# A nanobody against YgiN, side chain by side chain

Our target is the quinol monooxygenase YgiN from Actinomycetes, or possibly one domain of it: MPYGYIGSMKVKPGHRDDVLNILLNSAEGLRKVGCDPYVVCVSNADDVTILVSEVWQSKEKHDASLQLPETKAAISNAMPMLTGEFTRQEVTVDGRPPRLSPATTGSTARRA

Our starting nanobody is: QVQLQESGGGLVQPGGSLRLSCAASGFTSNTLLMSWVRQAPGEGREWVSSILWDLDTTWYADSVKGRFTIARDNVKNTLYLLMDSLKSDDTAVYYCAKTDNQKGNGPTLYWGQGTQVTVSS

Predicted complex (target, then binder):
């Protein structure tokens, strides 16, 4: 059963790019263990907020990924640059709203 | 509503130990991230340690790794920070923090009132 996660975090001033780099460097590893899509966004309302959206093949795969040494290391490297202000929610994945995604998606094209 | 109350702070000599507690109420069934964050006078907040409540997965700042232990007690709904080998640089107000989802408002970040830890010779 697909498992969805939406989170936010606030960085210390001047550290948003550093934290983004850690999160984006995790993308390929997360895809290999069942996370797709993995979307990292910055807020347009300030210079300190990062938002992350994750879809996992299952909650069990998400939970197992948190035990991986590389996952623990990435989080530990990011946490000192954060203010400690986190939000997190688990979400129901309602599927694929765009009807054109399978027919119009090439290897290099994107469809929202 | 989630409420957080810290305790266990105090004055301690360098090399000493303290155990901080954070009593939490109003938890939901959702997986929660809880954290200890400290603030020294005249400085910004510094993340110390985090735990995923349901998984017991833990993280530590490099400045405290090997000296501090975060733990939880499901029966008492209490978060702990066990602090050993305390140094003057550990002097700060220590806060616990967590997120909970409120219906209609989305995720909300909650802070306790803080407990003072002072390490001085």
């Amino acid at each position: 059963m697909p498992y969805g996660y939406i989170g936010s975090m606030k960085v210390k001033p001047g550290h948003r790019d550093d934290v983004l780099n850690i999160l984006l460097n995790s993308a390929e590893g997360l895809r290999k263990v069942g996370c797709d899509p993995y979307v990292v966004c910055v807020s347009n309302a300030d210079d300190v907020t990062i938002l992350v959206s994750e879809v996992w093949q299952s909650k069990e795969k998400h939970d197992a990924s948190l035990q991986l040494p590389e996952t623990k290391a990435a989080i530990s490297n990011a946490m000192p640059m954060l203010t400690g202000e986190f939000t997190r929610q688990e979400v129901t994945v309602d599927g694929r709203p765009p009807r054109l995604s399978p027919a119009t998606t090439g290897s290099t094209a994107r469809r929202a | 509503q989630v409420q957080l109350q810290e305790s266990g702070g105090g004055l301690v000599q360098p090399g000493g130990s303290l155990r901080l507690s954070c009593a939490a109420s109003g938890f939901t069934s959702n997986t929660l991230l809880m954290s200890w964050v400290r603030q020294a006078p005249g400085e910004g907040r510094e993340w110390v340690s985090s735990i995923l409540w349901d998984l017991d997965t833990t993280w530590y700042a490099d400045s405290v790794k090997g000296r501090f232990t975060i733990a939880r007690d499901n029966v008492k709904n209490t978060l702990y920070l066990l602090m050993d080998s305390l140094k003057s640089d550990d002097t700060a107000v220590y806060y616990c923090a967590k997120t909970d989802n409120q219906k209609g408002n989305g995720p909300t970040l909650y802070w306790g009132q803080g407990t003072q830890v002072t390490v001085s010779s």

The site has two sides. Target helices present Asp63, Leu66, Gln67, Lys72, Ile75, Ser76, Met79 and Pro80 to the nanobody's second binding loop, CDR2, and its framework Trp47. A target strand, Glu85 to Gln89, faces CDR1 and CDR3. Numbering runs sequentially along each chain and follows no antibody scheme.

Every structure and binding outcome here comes from computation, and none has been measured. Each trial mutates the best nanobody so far, which we call the incumbent, and is judged against it.

## CDR3 along the strand

We begin with p.Thr99Glu, which leaves predicted binding about the same. The threonine rests against target Phe86 and Thr87, while the glutamate variant cannot be placed reliably, so the contacts do not tell us why a charge is tolerated. We keep threonine.

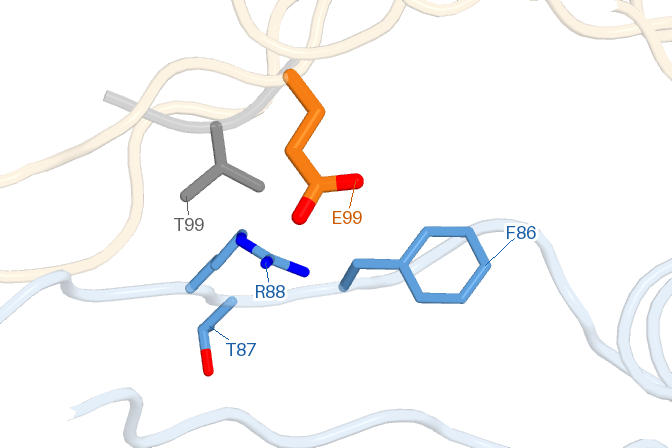
Here is p.Thr99Glu by target Phe86, Thr87 and Arg88, with the old side chain gray, the new orange and target residues blue. Here and below, any dashes link polar atoms that lie close in one sampled model; the text goes by what most predictions agree on, which may be fewer bonds.

Trial 2, p.Pro107Ala, is predicted to strengthen binding. Proline lies against target Gln89, whereas alanine finds no steady partner, and binder Trp59 also loses touch with target Ser76. Lost contacts hardly explain a gain; perhaps removing proline's rigid ring lets CDR3 settle more comfortably. This becomes the incumbent.

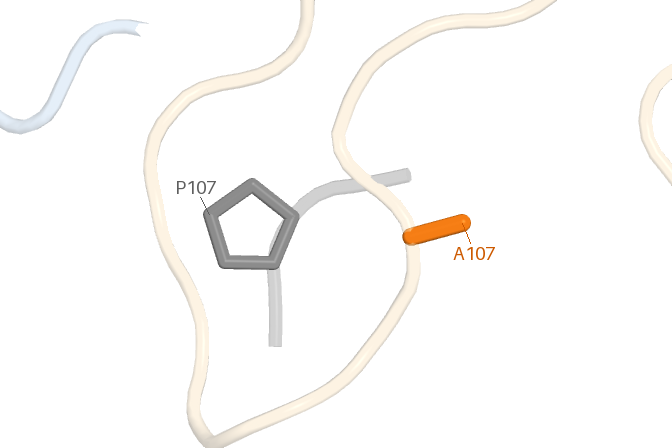
For p.Pro107Ala, the old binder is laid onto the new pose, with no target residue near enough to draw.

Trial 3 combines p.Thr58Gln, p.Asp100Tyr and p.Gln102Ser, and ranks far worse. Binder Thr58 and Asp100 only graze target Lys72 and Phe86, respectively, while binder Gln102 sits against target Thr87. The variant has no dependable structure, and this trial cannot separate the three effects.

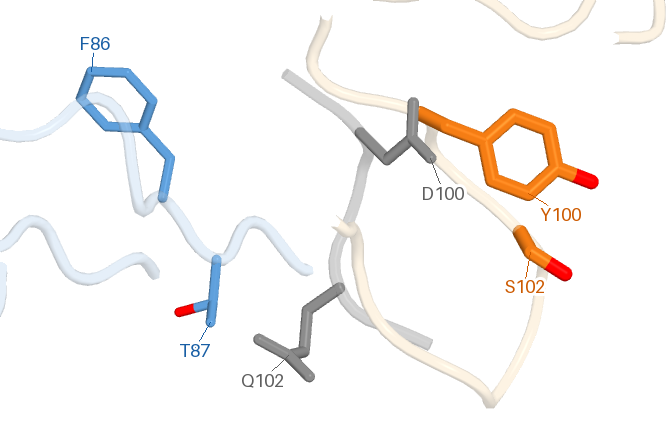
Overlaid on the earlier pose, p.Gln102Ser and p.Asp100Tyr appear with target Phe86 and Thr87.

## CDR2 and CDR3 across the site

In trial 4, p.Thr57Tyr, p.Thr58Trp and p.Trp59Tyr are expected to hurt greatly. In the incumbent, Thr57 hydrogen-bonds to target Gln67, Thr58 brushes target Lys72, and Trp59 covers target Lys72 and Ile75. Three consecutive aromatics may fit poorly against the helices, although the new arrangement is uncertain.

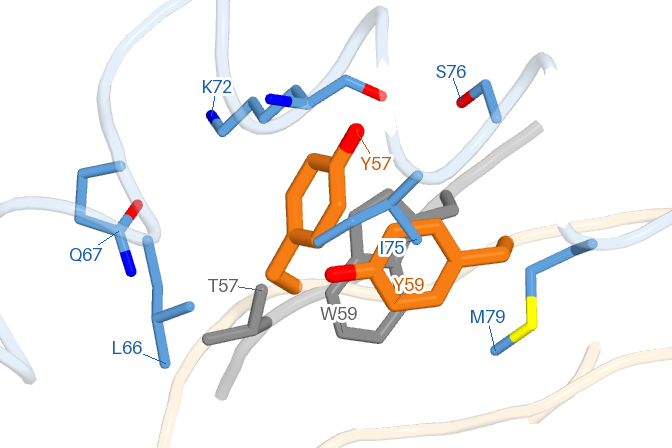
Target Leu66, Gln67, Lys72, Ile75, Ser76 and Met79 accompany p.Thr57Tyr and p.Trp59Tyr.

Trial 5 brings p.Asp56Arg, p.Thr99His and p.Leu109Gly, and ranks worse. Of the original three residues, only Thr99 has steady contacts here, hydrogen-bonding to the backbone of target Gly84 and leaning on target Phe86. Histidine might not reproduce that geometry, and glycine might loosen the loop, but we have no trustworthy pose to check.

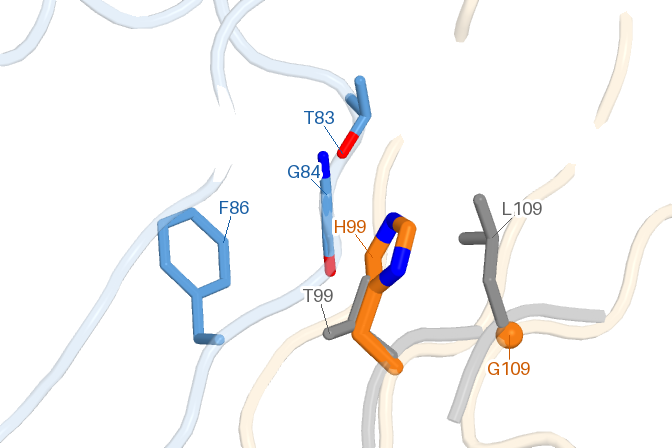
On the earlier pose, p.Thr99His and p.Leu109Gly appear with target Thr83, Gly84 and Phe86.

Trial 6 takes p.Gln102Ser alone, and is predicted to weaken binding sharply. Glutamine reaches target Thr87, and serine may be too short to do so, though its placement is unresolved. This mutation could therefore account for trial 3, without clearing its companions there.

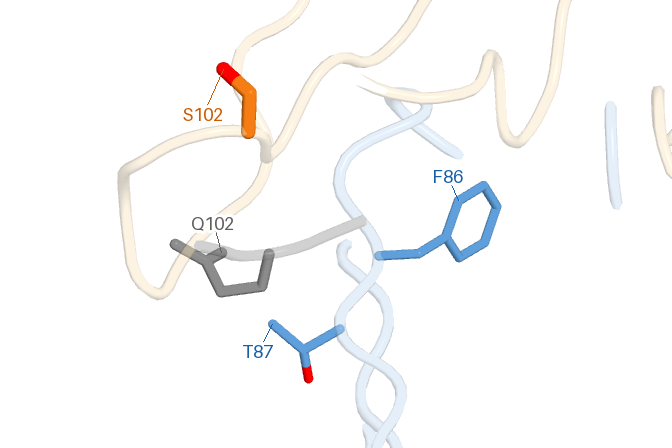
Target Phe86 and Thr87 are drawn with p.Gln102Ser, superimposed on the earlier pose.

With p.Trp59Asp, trial 7 ranks far worse. Tryptophan offers a broad ring to target Ile75 and Lys72, whose side chain is mostly hydrocarbon. You might expect aspartate to pair with the lysine, but no reliable pose emerges. The likely lesson is that this patch values nonpolar coverage over an opposite charge.

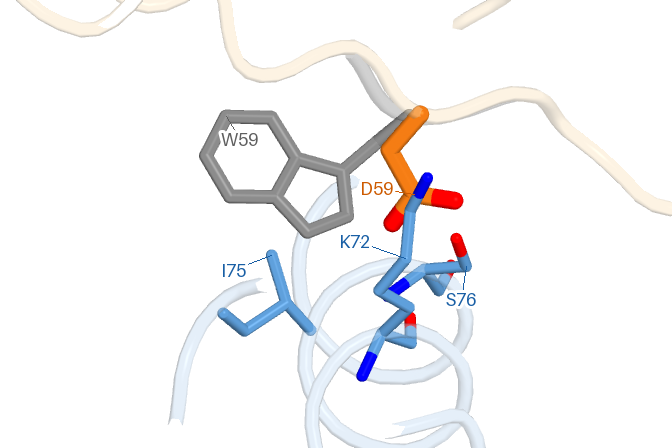
Set onto the earlier pose, p.Trp59Asp appears with target Lys72, Ile75 and Ser76.

## Around the helices

Trial 8 joins p.Leu32Val, p.Asp56Gly and p.Thr57Val, and is predicted to strengthen binding greatly. In CDR1, Val32 nestles against target Arg88, where leucine only skimmed that residue and target Phe86. Binder position 56 still has no steady partner. Position 57 trades its hydrogen bond to target Gln67 for nonpolar contact with target Leu66.

Elsewhere, binder Asp54 gains a salt bridge to target Arg88, and binder Asn101 a hydrogen bond to that arginine's backbone. We cannot divide the credit from this trial, and all three mutations enter the incumbent.

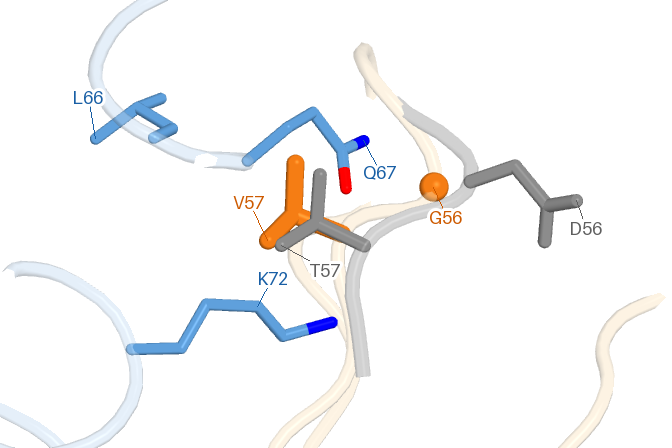
Here are p.Thr57Val and p.Asp56Gly with target Leu66, Gln67 and Lys72.

In trial 9, p.Leu33Asn, p.Thr58Val and p.Trp59Phe rank far worse. Binder Leu33 presses against target Phe86, which asparagine scarcely reaches. Binder Val58 keeps a backbone hydrogen bond to target Lys72, and Phe59 still meets target Lys72 and Ile75. Binder Tyr60 even gains a backbone hydrogen bond to target Ser76. Reduced nonpolar surface at 33 or 59 may outweigh that gain.

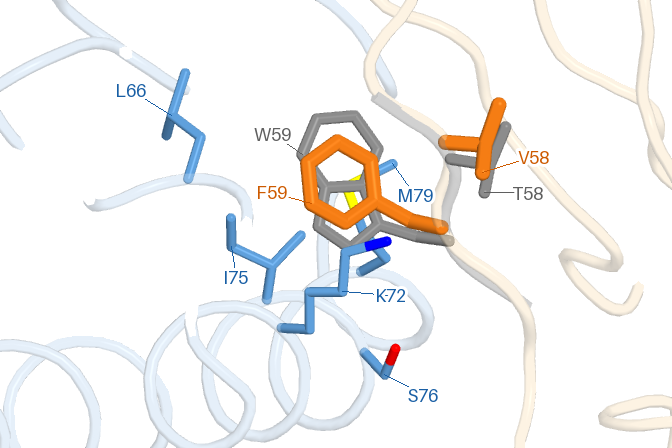
Target Leu66, Lys72, Ile75, Ser76 and Met79 frame p.Trp59Phe and p.Thr58Val.

Trial 10, with p.Trp59Gly, p.Asp100Ser and p.Gly106Tyr, is expected to hurt badly. Binder Asp100 and Gly106 make only glancing contact with target Phe86 and Thr87, respectively. Stripping the ring away from target Lys72 and Ile75 is the natural suspect, given trial 7, but the variant's pose is unsettled.

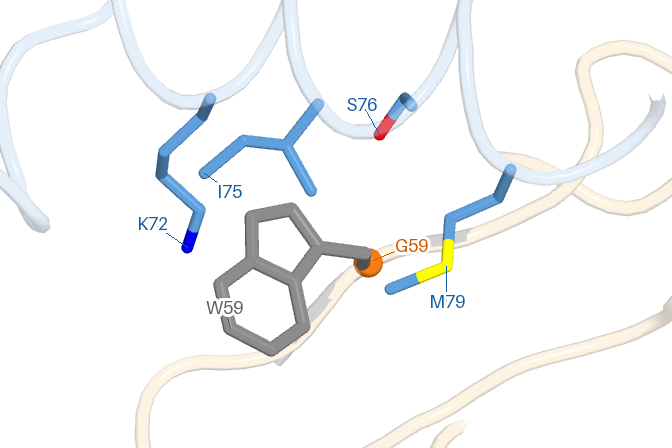
The earlier pose carries p.Trp59Gly, beside target Lys72, Ile75, Ser76 and Met79.

Trial 11 is the single reversal p.Val57Thr, and it ranks far worse. Threonine keeps the contact with target Leu66 and regains the hydrogen bond to target Gln67. The two side chains are nearly the same shape, with a hydroxyl replacing a methyl, so the bond may not repay the cost of taking that hydroxyl out of water. Valine itself matters in this incumbent.

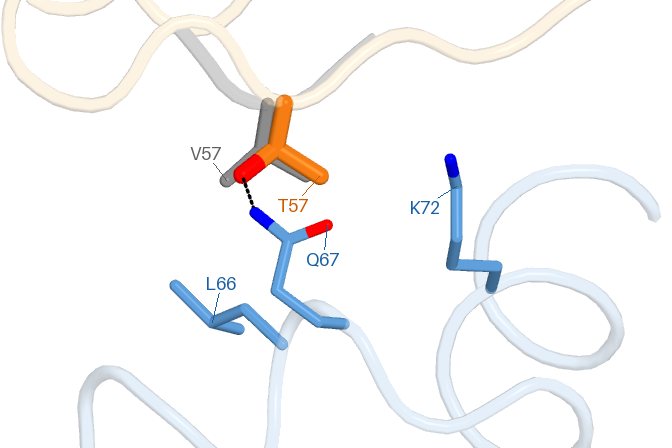
We see p.Val57Thr with target Leu66, Gln67 and Lys72.

## Target Arg88 and its neighbors

Together, p.Asp54Lys, p.Val57Ala and p.Asn101Asp are predicted to weaken binding severely in trial 12. Lysine puts a positive charge where aspartate pairs with target Arg88, and alanine offers less surface to target Leu66. Binder Asn101, which lies along the arginine and bonds to its backbone, changes too. Any of these could contribute, and the new contacts are unknown.

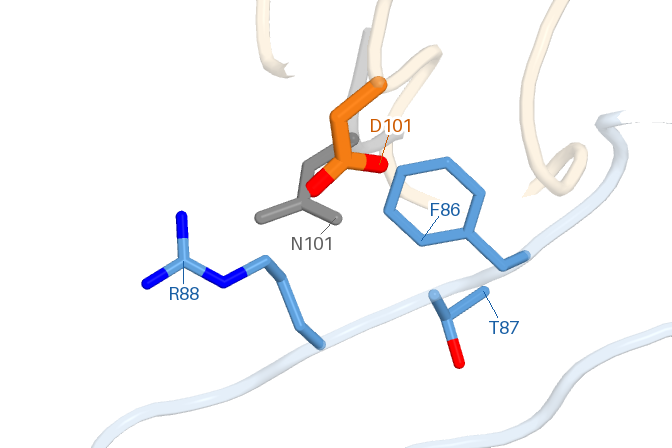
This view shows p.Asn101Asp with target Phe86, Thr87 and Arg88.

Trial 13 tries p.Asp54Ser, p.Thr58Ser and p.Thr99Leu, and ranks far worse. No credible pose results, but the chemistry is suggestive: serine cannot form the salt bridge to target Arg88, and leucine has no hydroxyl to offer target Gly84. Binder position 58 bonds to target Lys72 through its backbone, which serine could in principle preserve.

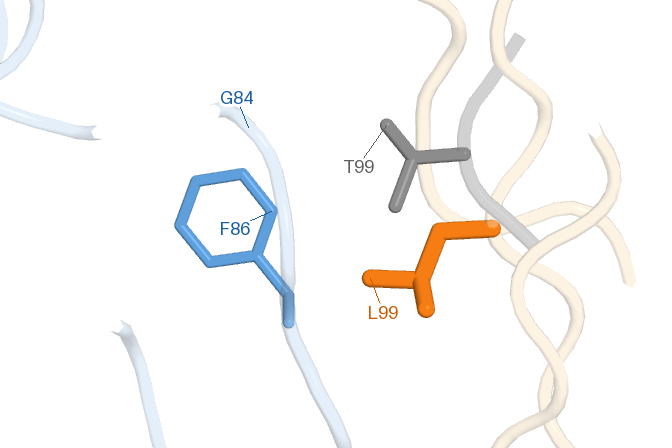
Target Gly84 and Phe86 are shown with p.Thr99Leu.

In trial 14, p.Asn101Ser, p.Lys103Asp and p.Asn105Asp are expected to help. Binder Ser101 retains the hydrogen bond to the backbone of target Arg88, while its packing moves from that residue to target Thr87. Binder Asp103 just reaches target Gln89, where lysine had no steady contact, and position 105 remains unengaged. CDR3 becomes more negative without a new salt bridge, so the cause stays open. All three carry forward.

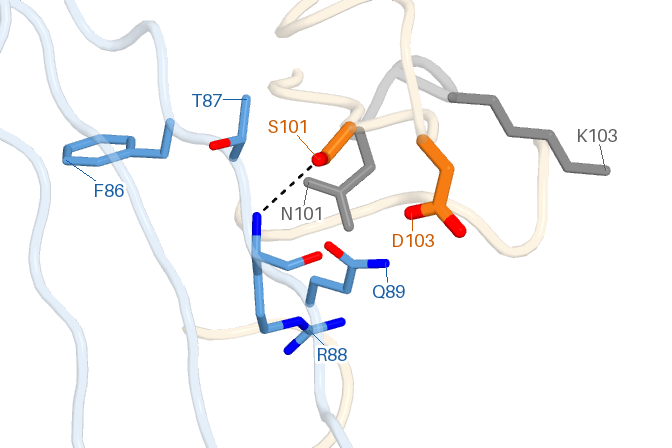
Here p.Asn101Ser and p.Lys103Asp appear with target Phe86, Thr87, Arg88 and Gln89.

## Between helices and strand

Trial 15 makes p.Leu33Trp, p.Trp59Asp and p.Thr99His, and ranks far worse. These alter both sides at once: binder Leu33 and Thr99 meet target Phe86, and binder Trp59 meets target Lys72 and Ile75. The variant cannot be positioned with confidence, and aspartate at 59, already costly alone, may be explanation enough.

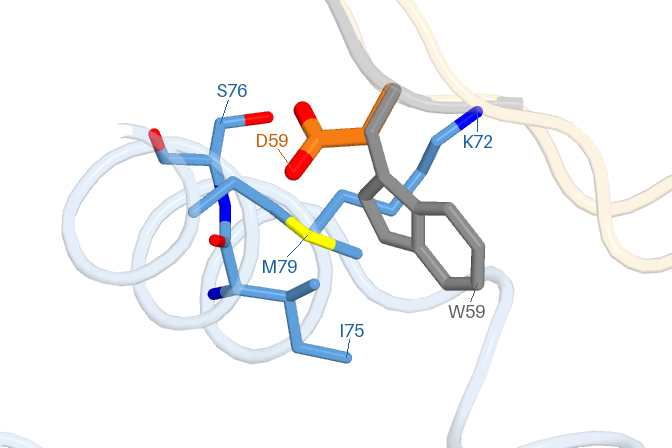
Mapped onto the earlier pose, p.Trp59Asp sits with target Lys72, Ile75, Ser76 and Met79.

For p.Ser50Phe, p.Asp54Leu and p.Leu109Thr, trial 16 predicts much weaker binding. Binder Ser50 lightly touches target Met79, and a ring may not fit there. Leucine at 54 cannot pair with target Arg88, and threonine shortens the side chain lying against target Gly84 and Glu85. Without a reliable structure, each remains a possible cause.

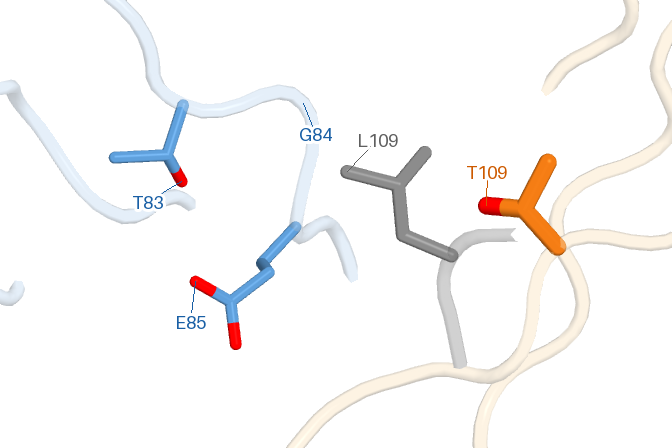
Target Thr83, Gly84 and Glu85 accompany p.Leu109Thr.

Trial 17 introduces p.Thr31Ile, p.Leu33Trp and p.Asp103Ala, and is expected to hurt greatly. Binder position 31 loses its faint contact with target Arg88, although Ala103 settles against target Gln89. Tryptophan gives up leucine's contact with target Phe86 and merely brushes target Met79. The salt bridge from binder Asp54 and the hydrogen bond from Ser101 both vanish, perhaps because the bulky ring disturbs the fit along the strand.

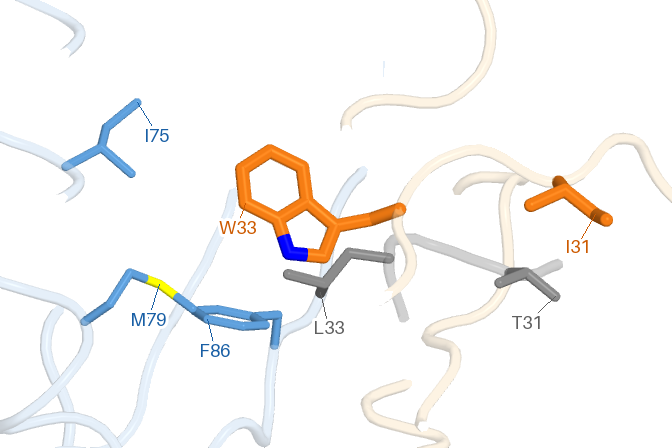
We see p.Leu33Trp and p.Thr31Ile with target Ile75, Met79 and Phe86.

Trial 18, combining p.Val57Leu, p.Thr99Glu and p.Ser101Thr, ranks far worse. Each enlarges a side chain already touching the target, at its Leu66, its Gly84 and Phe86, and its Thr87 and Arg88, respectively. Crowding is plausible, but the pose is uncertain. Glutamate alone made little difference in an earlier incumbent, so we should hesitate to blame it.

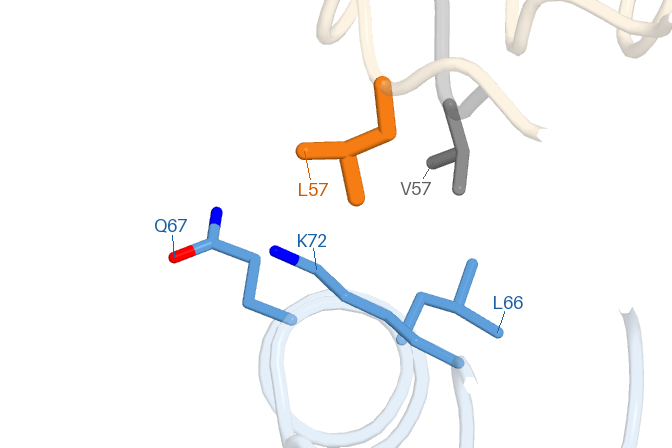
Here is p.Val57Leu beside target Leu66, Gln67 and Lys72.

In trial 19, p.Val32Asp, p.Leu52Glu and p.Gly106Tyr are predicted to weaken binding sharply. Local changes are modest: position 32 still grazes target Arg88 but leaves target Phe86, position 52 still skims target Leu66 and Arg88, and position 106 loses its slight contact with target Thr87.

However, the nanobody shifts. Its Thr31 gains a backbone hydrogen bond to target Arg88, while its Asp54 salt bridge and the hydrogen bonds from its Thr58 and Thr99 disappear. The new acids may unsettle positions that support the loops.

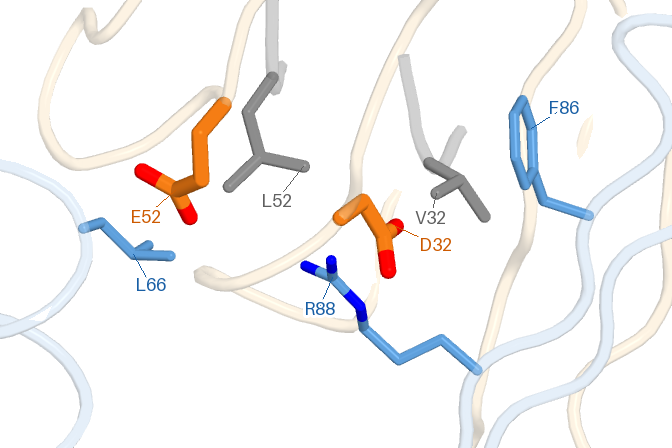
Target Leu66, Phe86 and Arg88 are drawn with p.Leu52Glu and p.Val32Asp.

## The whole interface

The best design comes from trial 14 and ranks far better than the start, with a confidently predicted interface. It carries p.Leu32Val, p.Asp56Gly, p.Thr57Val, p.Asn101Ser, p.Lys103Asp, p.Asn105Asp and p.Pro107Ala.

Its sequence is: QVQLQESGGGLVQPGGSLRLSCAASGFTSNTVLMSWVRQAPGEGREWVSSILWDLGVTWYADSVKGRFTIARDNVKNTLYLLMDSLKSDDTAVYYCAKTDSQDGDGATLYWGQGTQVTVSS

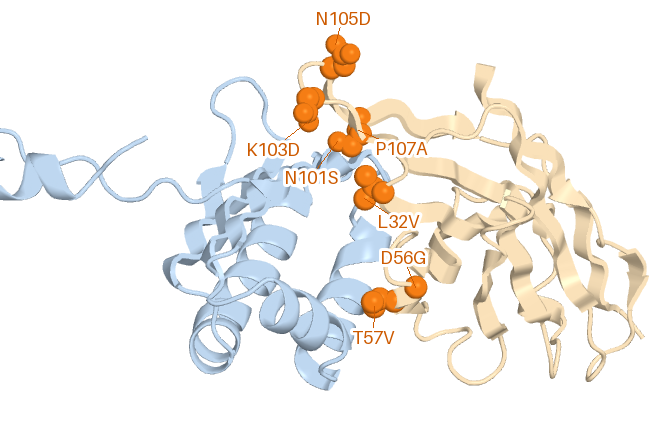
The final complex shows the target pale blue and the binder pale orange, with side chains that differ from the start as orange spheres.

So what does this target want? At the helices, the predictions favor nonpolar coverage: binder Val57 against target Leu66 and binder Trp59 across target Lys72 and Ile75, both supported by single mutations. Binder Trp47, over target Ser76, Met79 and Pro80, and Leu55, by target Asp63, extend that surface but are never varied.

Along the strand, they favor leucine at 33 against target Phe86, an acid at 54 for target Arg88, and small polar residues at 99 and 101 that bond to the target backbone, though this evidence comes mostly from combined mutations. Binder Ala107 and Leu109 cover target Gly84 to Phe86. Single mutations favor glutamine over serine at 102 and alanine over proline at 107.

The predictions argue against aspartate at 59 and, less directly, against losing the charge at 54 or making 33 polar or bulky. At 57, they prefer a compact nonpolar side chain even when a polar one adds a hydrogen bond.